Designing a minibinder against a thioredoxin-like fold protein

How does a helical binder grip a surface that mixes greasy side chains with exposed backbone? Nonpolar groups gain from being covered, while backbone groups that lose their water need new hydrogen-bond partners. This is the problem posed by our site on a thioredoxin-like fold domain-containing protein from candidate-phyla bacteria.

Target sequence: MKIQVLGSGCPTCQKLHEVVLKAAKELNLEKQVEYLSGPEGVTKIVELGAMSSPVLAIDDQIVITGFNGDVEKIKSLISGKTKKAGSKYSDDCEYNQESLKVKICSCGENC

Starting binder, 82 residues: SPEEEAEAMLRMFERMVRRLMENVEAARKAGELTKEKVRDARRLLDEMVEVMGEEIAKSPRAARRMERTRRRAERFLAEAAG

The predicted pose of the binder on its target:
């Protein structure tokens, strides 16, 4: 499992990294977290199909775009991807059909 | 060499801008492009310039190509928003 925080290196990207580290630490997955910034971070963002920064991606699938400080929500997203909770069909959200603007954290529309 | 580094960074910049515009166009074709997403893409373009621009500027020729690419992307985004 690979948890990646992607961004340009701005303060908002760093804040998301801190929140994700806290969530992962509470799940005993802190070592799975990688922070990609600068040109490498922006490269990964656009290659995954996003158009904003920062991005949280799990196993190369974007689960959040933009800053989110809700540690419990991020823990839920990480735990869901561990089992691949959106691996197939789910009525509550559209997975991967629009890249990921549907995001596991949103129910078909932007929260 | 500084000029070789600038050229490499320019190639990365050009590739990333192309991918960003492709992402915007895909969202537009899917009927999912909003003005907010276009503003986000514009902001990301500005961040690309900020992150890569100083290295590219070490070569005046590379800097001019970056500016032409940037302006073309800005026009594309403006049309996508309209």
């Amino acid at each position: 499992m690979k948890i990646q925080v992607l961004g340009s290196g701005c303060p908002t990207c760093q804040k998301l990294h801190e929140v994700v580290l806290k969530a992962a630490k509470e799940l005993n997955l802190e070592k799975q977290v990688e922070y990609l910034s600068g040109p490498e971070g922006v490269t990964k963002i656009v290659e995954l199909g996003a158009m904003s920064s920062p991005v949280l991606a799990i196993d190369d699938q974007i689960v959040i775009t933009g800053f989110n400080g809700d540690v419990e929500k991020i823990k839920s997203l990480i735990s869901g991807k561990t089992k691949k909770a959106g691996s197939k069909y789910s009525d509550d959200c559209e997975y991967n059909q629009e890249s990921l603007k549907v995001k596991i954290c949103s129910c078909g529309e932007n929260c | 060499s500084p000029e070789e580094e600038a050229e490499a960074m320019l190639r990365m910049f050009e590739r990333m801008v192309r991918r960003l515009m492709e992402n915007v166009e895909a969202a537009r074709k899917a009927g999912e492009l909003t003005k907010e997403k276009v503003r986000d893409a514009r902001r990301l373009l500005d961040e690309m310039v900020e992150v890569m621009g100083e290295e590219i500027a070490k070569s005046p020729r590379a800097a001019r190509r970056m500016e032409r690419t940037r302006r073309r992307a800005e026009r594309f985004l403006a049309e996508a928003a309209g």

All structures and binding effects here are computed predictions, and experiments might show something different.

The site comprises a target helix carrying P39, V42, T43, V46 and E47, the following loop from G49 to S53, and a neighbouring loop carrying S8. The binder meets it with helices 1 and 2. Each step makes substitutions in the reference, the best binder so far, which is initially the starting design.

1. Binder R19 lies against target V46 and E47 and hydrogen-bonds to the latter's backbone, while binder V51 rests on target G38 and P39. Which way is R19->H + V51->T predicted to shift affinity? Downward; affinity likely drops. Both new residues keep the same neighbours, but H19 lacks the hydrogen bond. Placing a hydroxyl beside nonpolar P39 may be costly, though the substitutions cannot be judged separately.

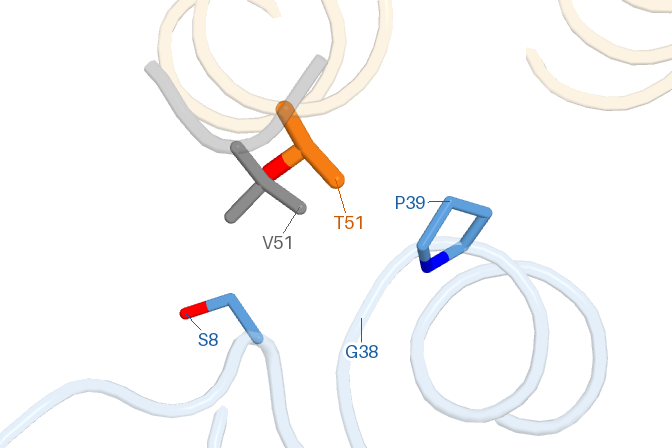
V51->T near target S8, G38 and P39, with the old side chain gray, the new one orange and target residues blue. The close-ups each come from a single predicted structure, whose polar contacts are dashed; the description keeps to bonds found in a majority of the models.

2. Binder V24 grazes target M51, and binder K37 leans on it. Is V24->I + K37->Q predicted to bind less well than the reference? No, comparable binding is predicted. Both I24 and Q37 contact M51. Glutamine can probably cover methionine with its carbon stem much as lysine does.

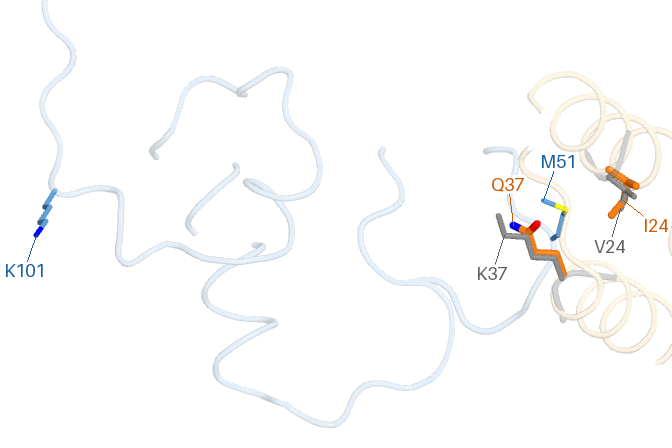
K37->Q and V24->I near target M51 and K101.

3. Binder R19 contacts target V46 and E47, while the binder's own E47 hydrogen-bonds to target S8. Following R19->E + E47->D, how does predicted binding compare with the reference? It is comparable. D47 preserves the S8 bond. E19 still covers V46, but loses the backbone bond and brings negative charge close to target E47, suggesting that arginine's head group is dispensable.

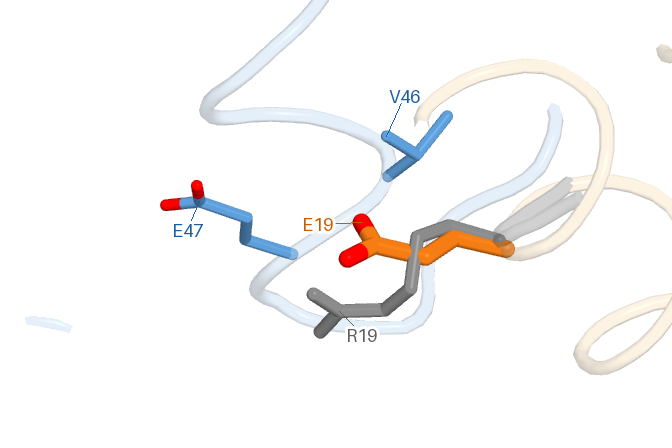
R19->E near target V46 and E47.

4. Binder K37 touches target M51, and binder L44 sits against target M51 and S52. In which direction should K37->Q + L44->Q move affinity? Downward; it is predicted to fall. Both glutamines touch M51, and Q44 bonds to the backbone of target S53, but binder M16 leaves target V46 and the S8 bond disappears. Since Q37 was tolerated in step 2, the likelier cost is a polar amide among nonpolar neighbours at 44.

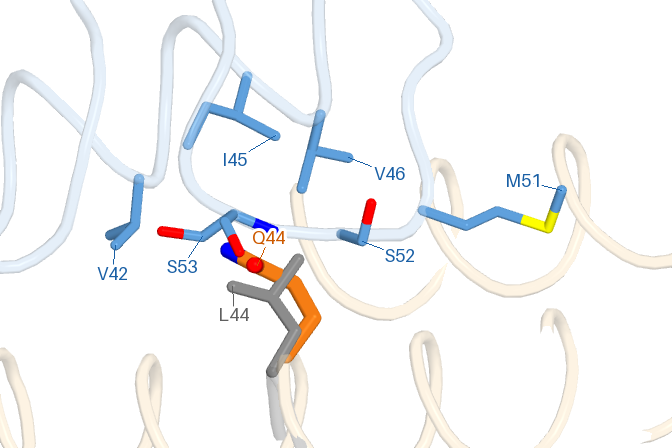
L44->Q near target V42, I45, V46, M51, S52 and S53.

5. Binder R19 bonds to the backbone of target E47. Binder N23 bonds to the backbone of target V46 and A50 and lies against G49. Would one expect R19->H + N23->S to bind less well? No, about the same binding is expected. The short S23 loses those bonds and only brushes G49 and M51. However, H19 now bonds to the V46 backbone, which may compensate.

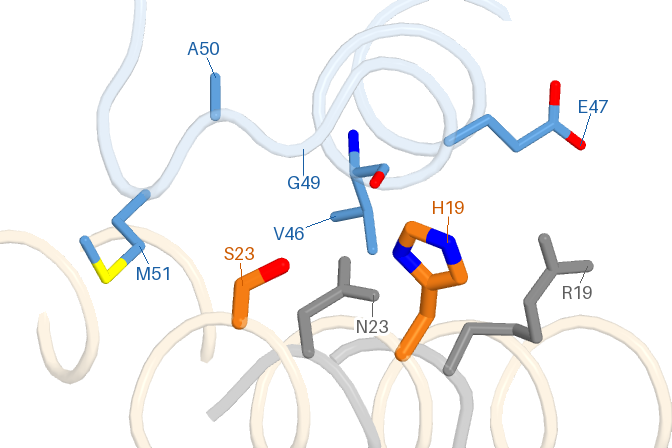
R19->H and N23->S near target V46, E47, G49, A50 and M51.

6. Binder A41 shares a backbone-to-backbone hydrogen bond with target M51, and binder L44 contacts M51 and S52. After A41->Y + L44->F, how does modelled binding compare? It is far worse. F44 also reaches target V42, I45 and V46, but Y41 touches M51 without the backbone bond, and binder N23 loses its bond to V46. The rings probably hold the binder away from the backbone, despite their broader contact.

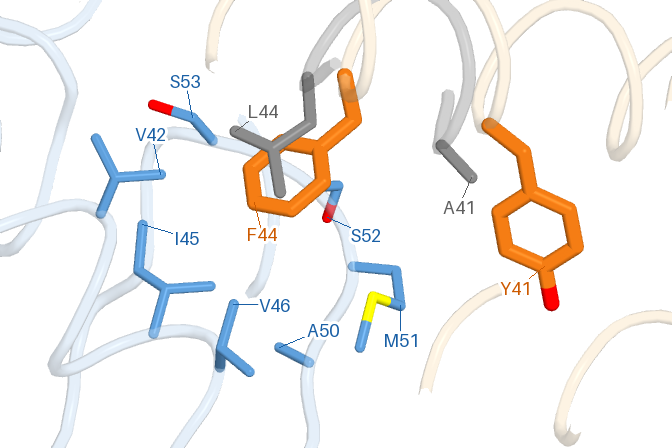
L44->F and A41->Y near target V42, I45, V46 and A50 through S53.

7. Binder E47 bonds to target S8, and binder M52 covers target P39. Which way is E47->T + M52->N predicted to shift affinity? Neither way; it is likely unchanged. T47 only skims S8 and V42, and N52 hardly reaches P39. Binder M16 moves from target V46 to P39, perhaps filling in, and the S8 bond appears expendable.

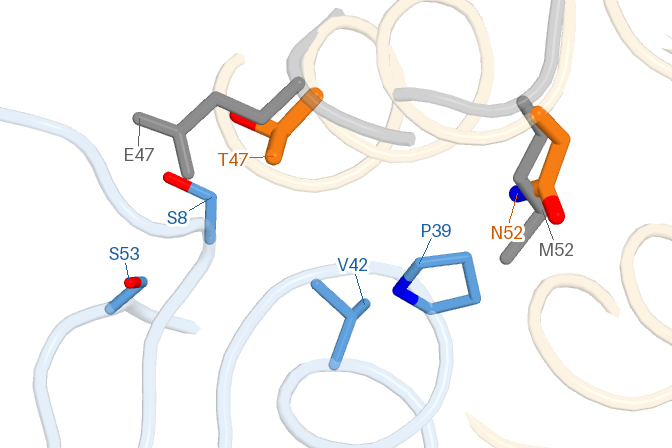
E47->T and M52->N near target S8, P39, V42 and S53.

8. Binder R15 has no lasting target contact, while binder N23 bonds to the backbone of target V46 and A50. Is R15->I + N23->D expected to bind less well than the reference? Yes, weaker binding is predicted. I15 stays clear of the target, and D23 loses the backbone bonds. Aspartate lacks asparagine's donor group, and its charge would repel backbone carbonyl oxygens, making it the likelier cause.

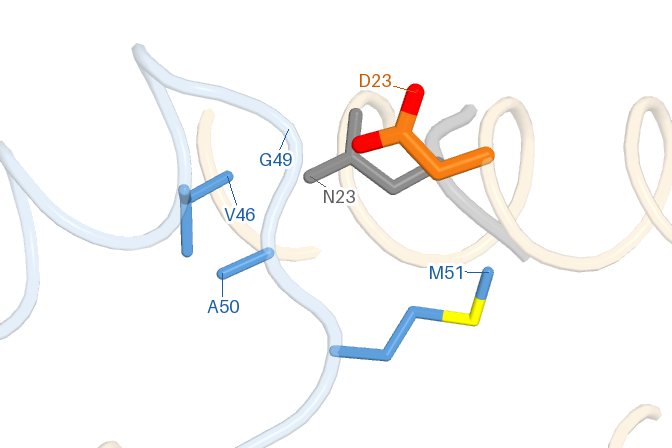
N23->D near target V46, G49, A50 and M51.

9. Binder R19 and N23 both hydrogen-bond to backbone where the target helix ends. Following R19->Y + N23->D, how does predicted binding compare with the reference? It is far worse. The variant has no reliable modelled placement, so its contacts are unknown. Plausibly, tyrosine cannot supply the backbone bonding that aspartate gives up.

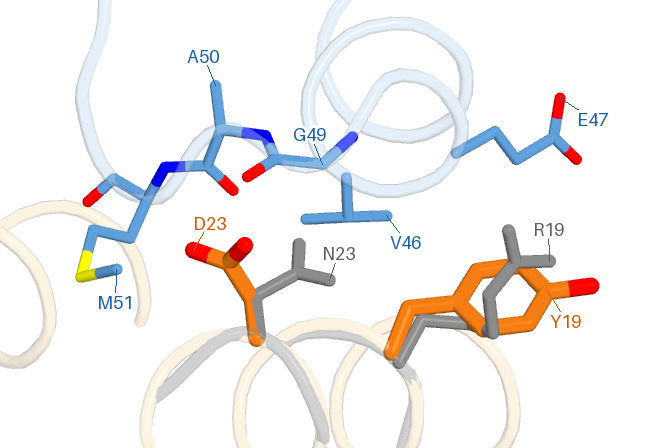
N23->D and R19->Y near target V46, E47, G49, A50 and M51, with the variant laid onto the earlier design's pose.

10. Binder L20 nestles against target V46 and M51, and binder A41 bonds to the M51 backbone. In which direction should L20->E + A41->G move affinity? Downward; a drop is predicted. G41 keeps its bond, but E20 leaves M51 and only grazes V46, while binder N23 loses its bond to A50. A carboxylate probably suits this greasy patch poorly, and glycine may also loosen helix 2.

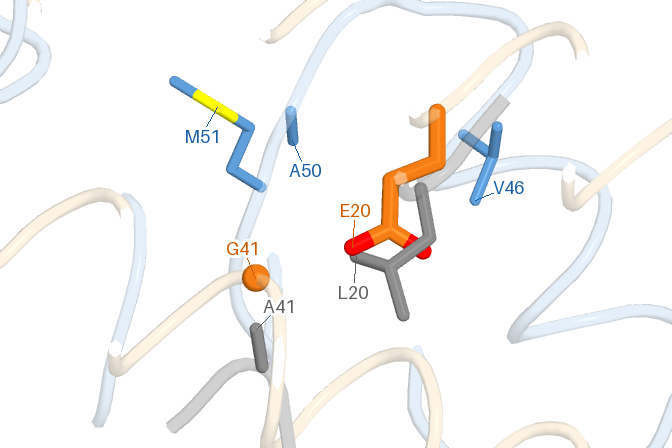
L20->E and A41->G near target V46, A50 and M51.

11. Binder R19 bonds to the backbone of target E47, and binder N23 to that of V46 and A50. Would one expect R19->L + N23->D to bind less well? Yes, much weaker binding is predicted. No trustworthy bound arrangement emerges. As in step 9, removing both backbone-bonding side chains seems more damaging than changing N23 while R19 remains.

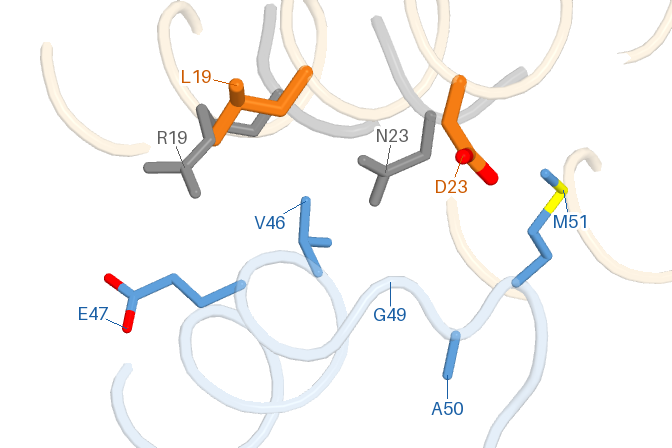
N23->D and R19->L near target V46, E47, G49, A50 and M51.

12. Binder V24 lightly touches target M51, and binder K37 rests on it. After V24->M + K37->L, how does modelled binding compare? It is much the same. M24, L37 and now binder N23 all contact M51. Extra nonpolar bulk here seems to add little, perhaps because the methionine is already well covered.

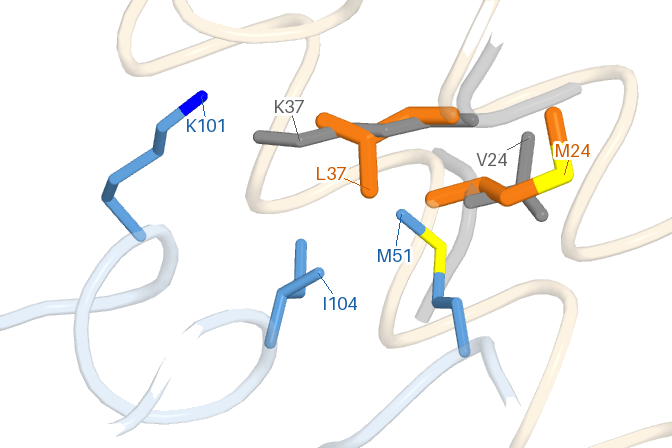
K37->L and V24->M near target M51, K101 and I104.

13. Binder P60 and A78 belong to helix 3, and neither keeps contact with the target. Which way is P60->E + A78->D predicted to shift affinity? Neither way; it likely holds steady. The new acids also stay off the interface, where water can presumably accommodate their charges.

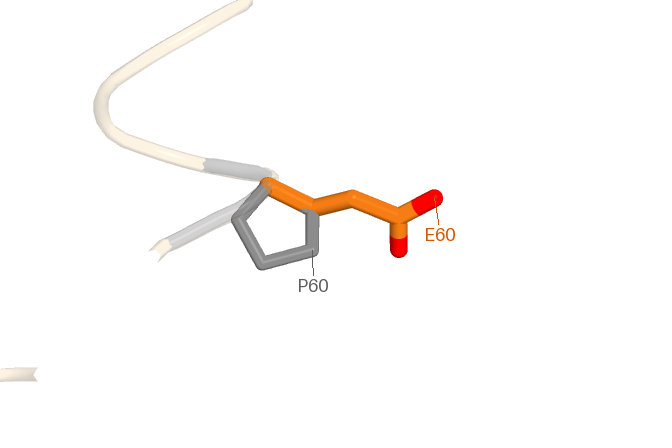
P60->E, with the old binder laid onto the new pose and no target residue close enough to draw.

14. Binder N23 bonds to the backbone of target V46 and A50, and binder L44 contacts target M51 and S52. Is N23->H + L44->Q expected to bind less well than the reference? Yes, far weaker binding is predicted, and the complex cannot be modelled with confidence. Histidine may fit asparagine's space poorly, compounding the loss of leucine suspected in step 4.

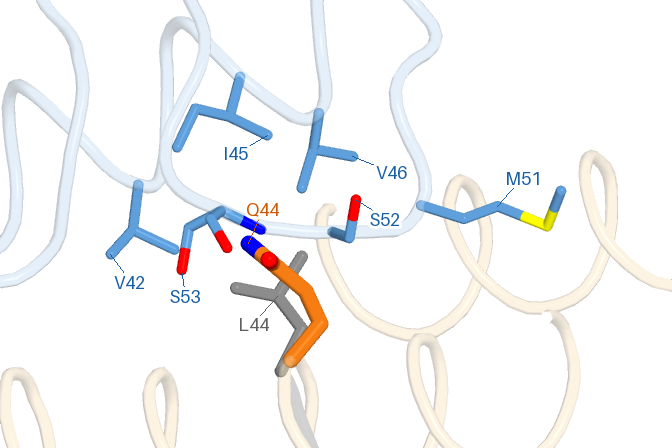
L44->Q near target V42, I45, V46, M51, S52 and S53.

15. Binder K37 lies against target M51, while binder P60 is away from the interface. Following K37->R + P60->E, how does predicted binding compare with the reference? It is better, and both substitutions carry forward into the new reference. R37 still touches M51 and E60 remains remote, so the contacts do not explain the gain. Step 13 hints that arginine matters more, but does not isolate it.

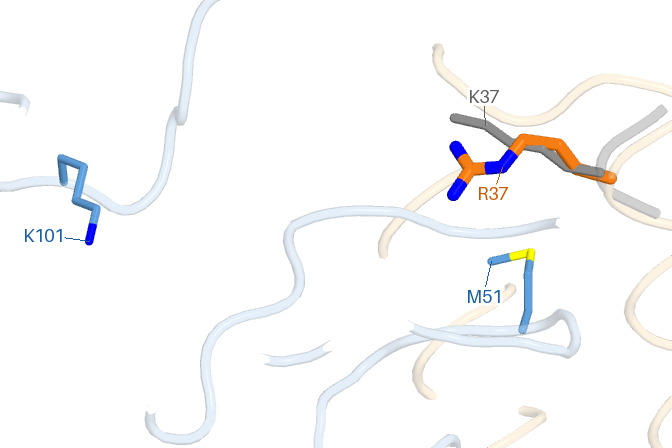
K37->R near target M51 and K101.

16. Binder R37 rests on target M51, and binder M52 on target P39. In which direction should R37->I + M52->Q move affinity? Downward; it is predicted to fall, so the reference stands. I37 keeps the M51 contact, while Q52 only brushes P39. A similar retreat from P39 was tolerated in step 7, so losing arginine may be the larger cost.

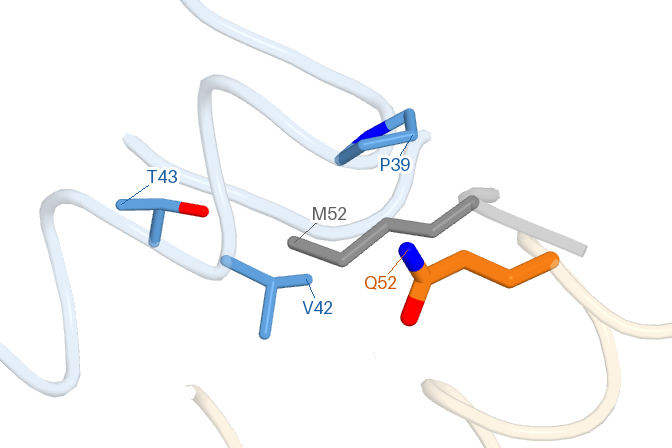
M52->Q near target P39, V42 and T43.

17. In the reference, binder M16 contacts target T43 and E47, and binder D46 has no steady target partner. Would one expect M16->A + D46->R to bind less well? No, far better binding is expected, and this variant becomes the reference. A16 only grazes T43 and V46, and R46 stays off the target. Elsewhere, binder M12 gains contact with target P39, L44 reaches target V42, and R19 regains its bond to the target E47 backbone. A smaller residue at 16 may let the helices settle, although R46 could contribute indirectly.

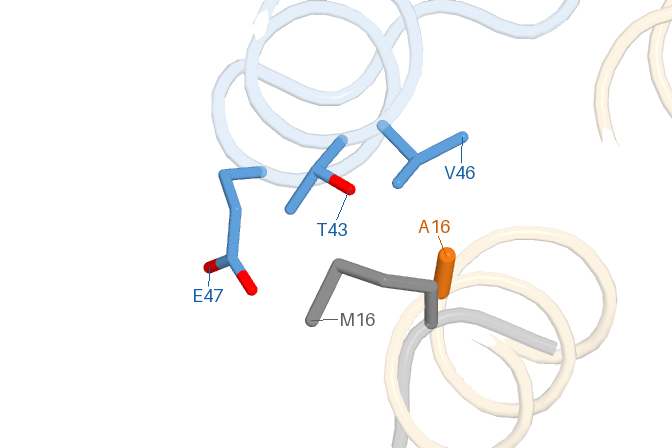
M16->A near target T43, V46 and E47.

The best design overall carries M16->A + K37->R + D46->R + P60->E. It has a confidently modelled interface and is predicted to bind far better than the starting design.

Final binder: SPEEEAEAMLRMFERAVRRLMENVEAARKAGELTKERVRDARRLLREMVEVMGEEIAKSERAARRMERTRRRAERFLAEAAG

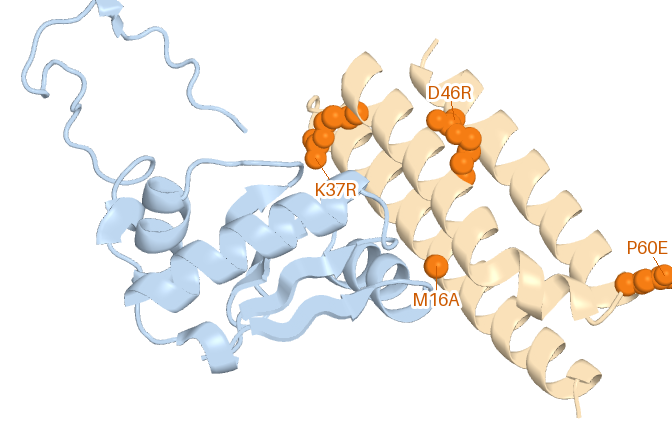
The whole final complex, with the target pale blue, the binder pale orange and side chains that differ from the start as orange spheres.

What does this target want from a binder? The predictions favor medium-sized nonpolar side chains over its greasy surface: binder L20, L44 and M48 cover target V42, V46 and M51, while binder M9, M12, V51 and M52 surround target P39. They also favor bonds to the target backbone, made by the side chains of binder N23 and R19 and the backbone of a small residue at 41. The best design has alanine at 16 and arginine at 37, though each arrived with a partner away from the interface. Binder positions 24, 47 and 52 appear more forgiving, as does 19 while N23 remains.

The predictions argue against aspartate or histidine at binder position 23, especially aspartate when R19 is also replaced. They likewise disfavor glutamate at 20, glutamine at 44, and aromatic rings at 41 and 44 together. Because every substitution was tested in a pair, these individual preferences remain inferences.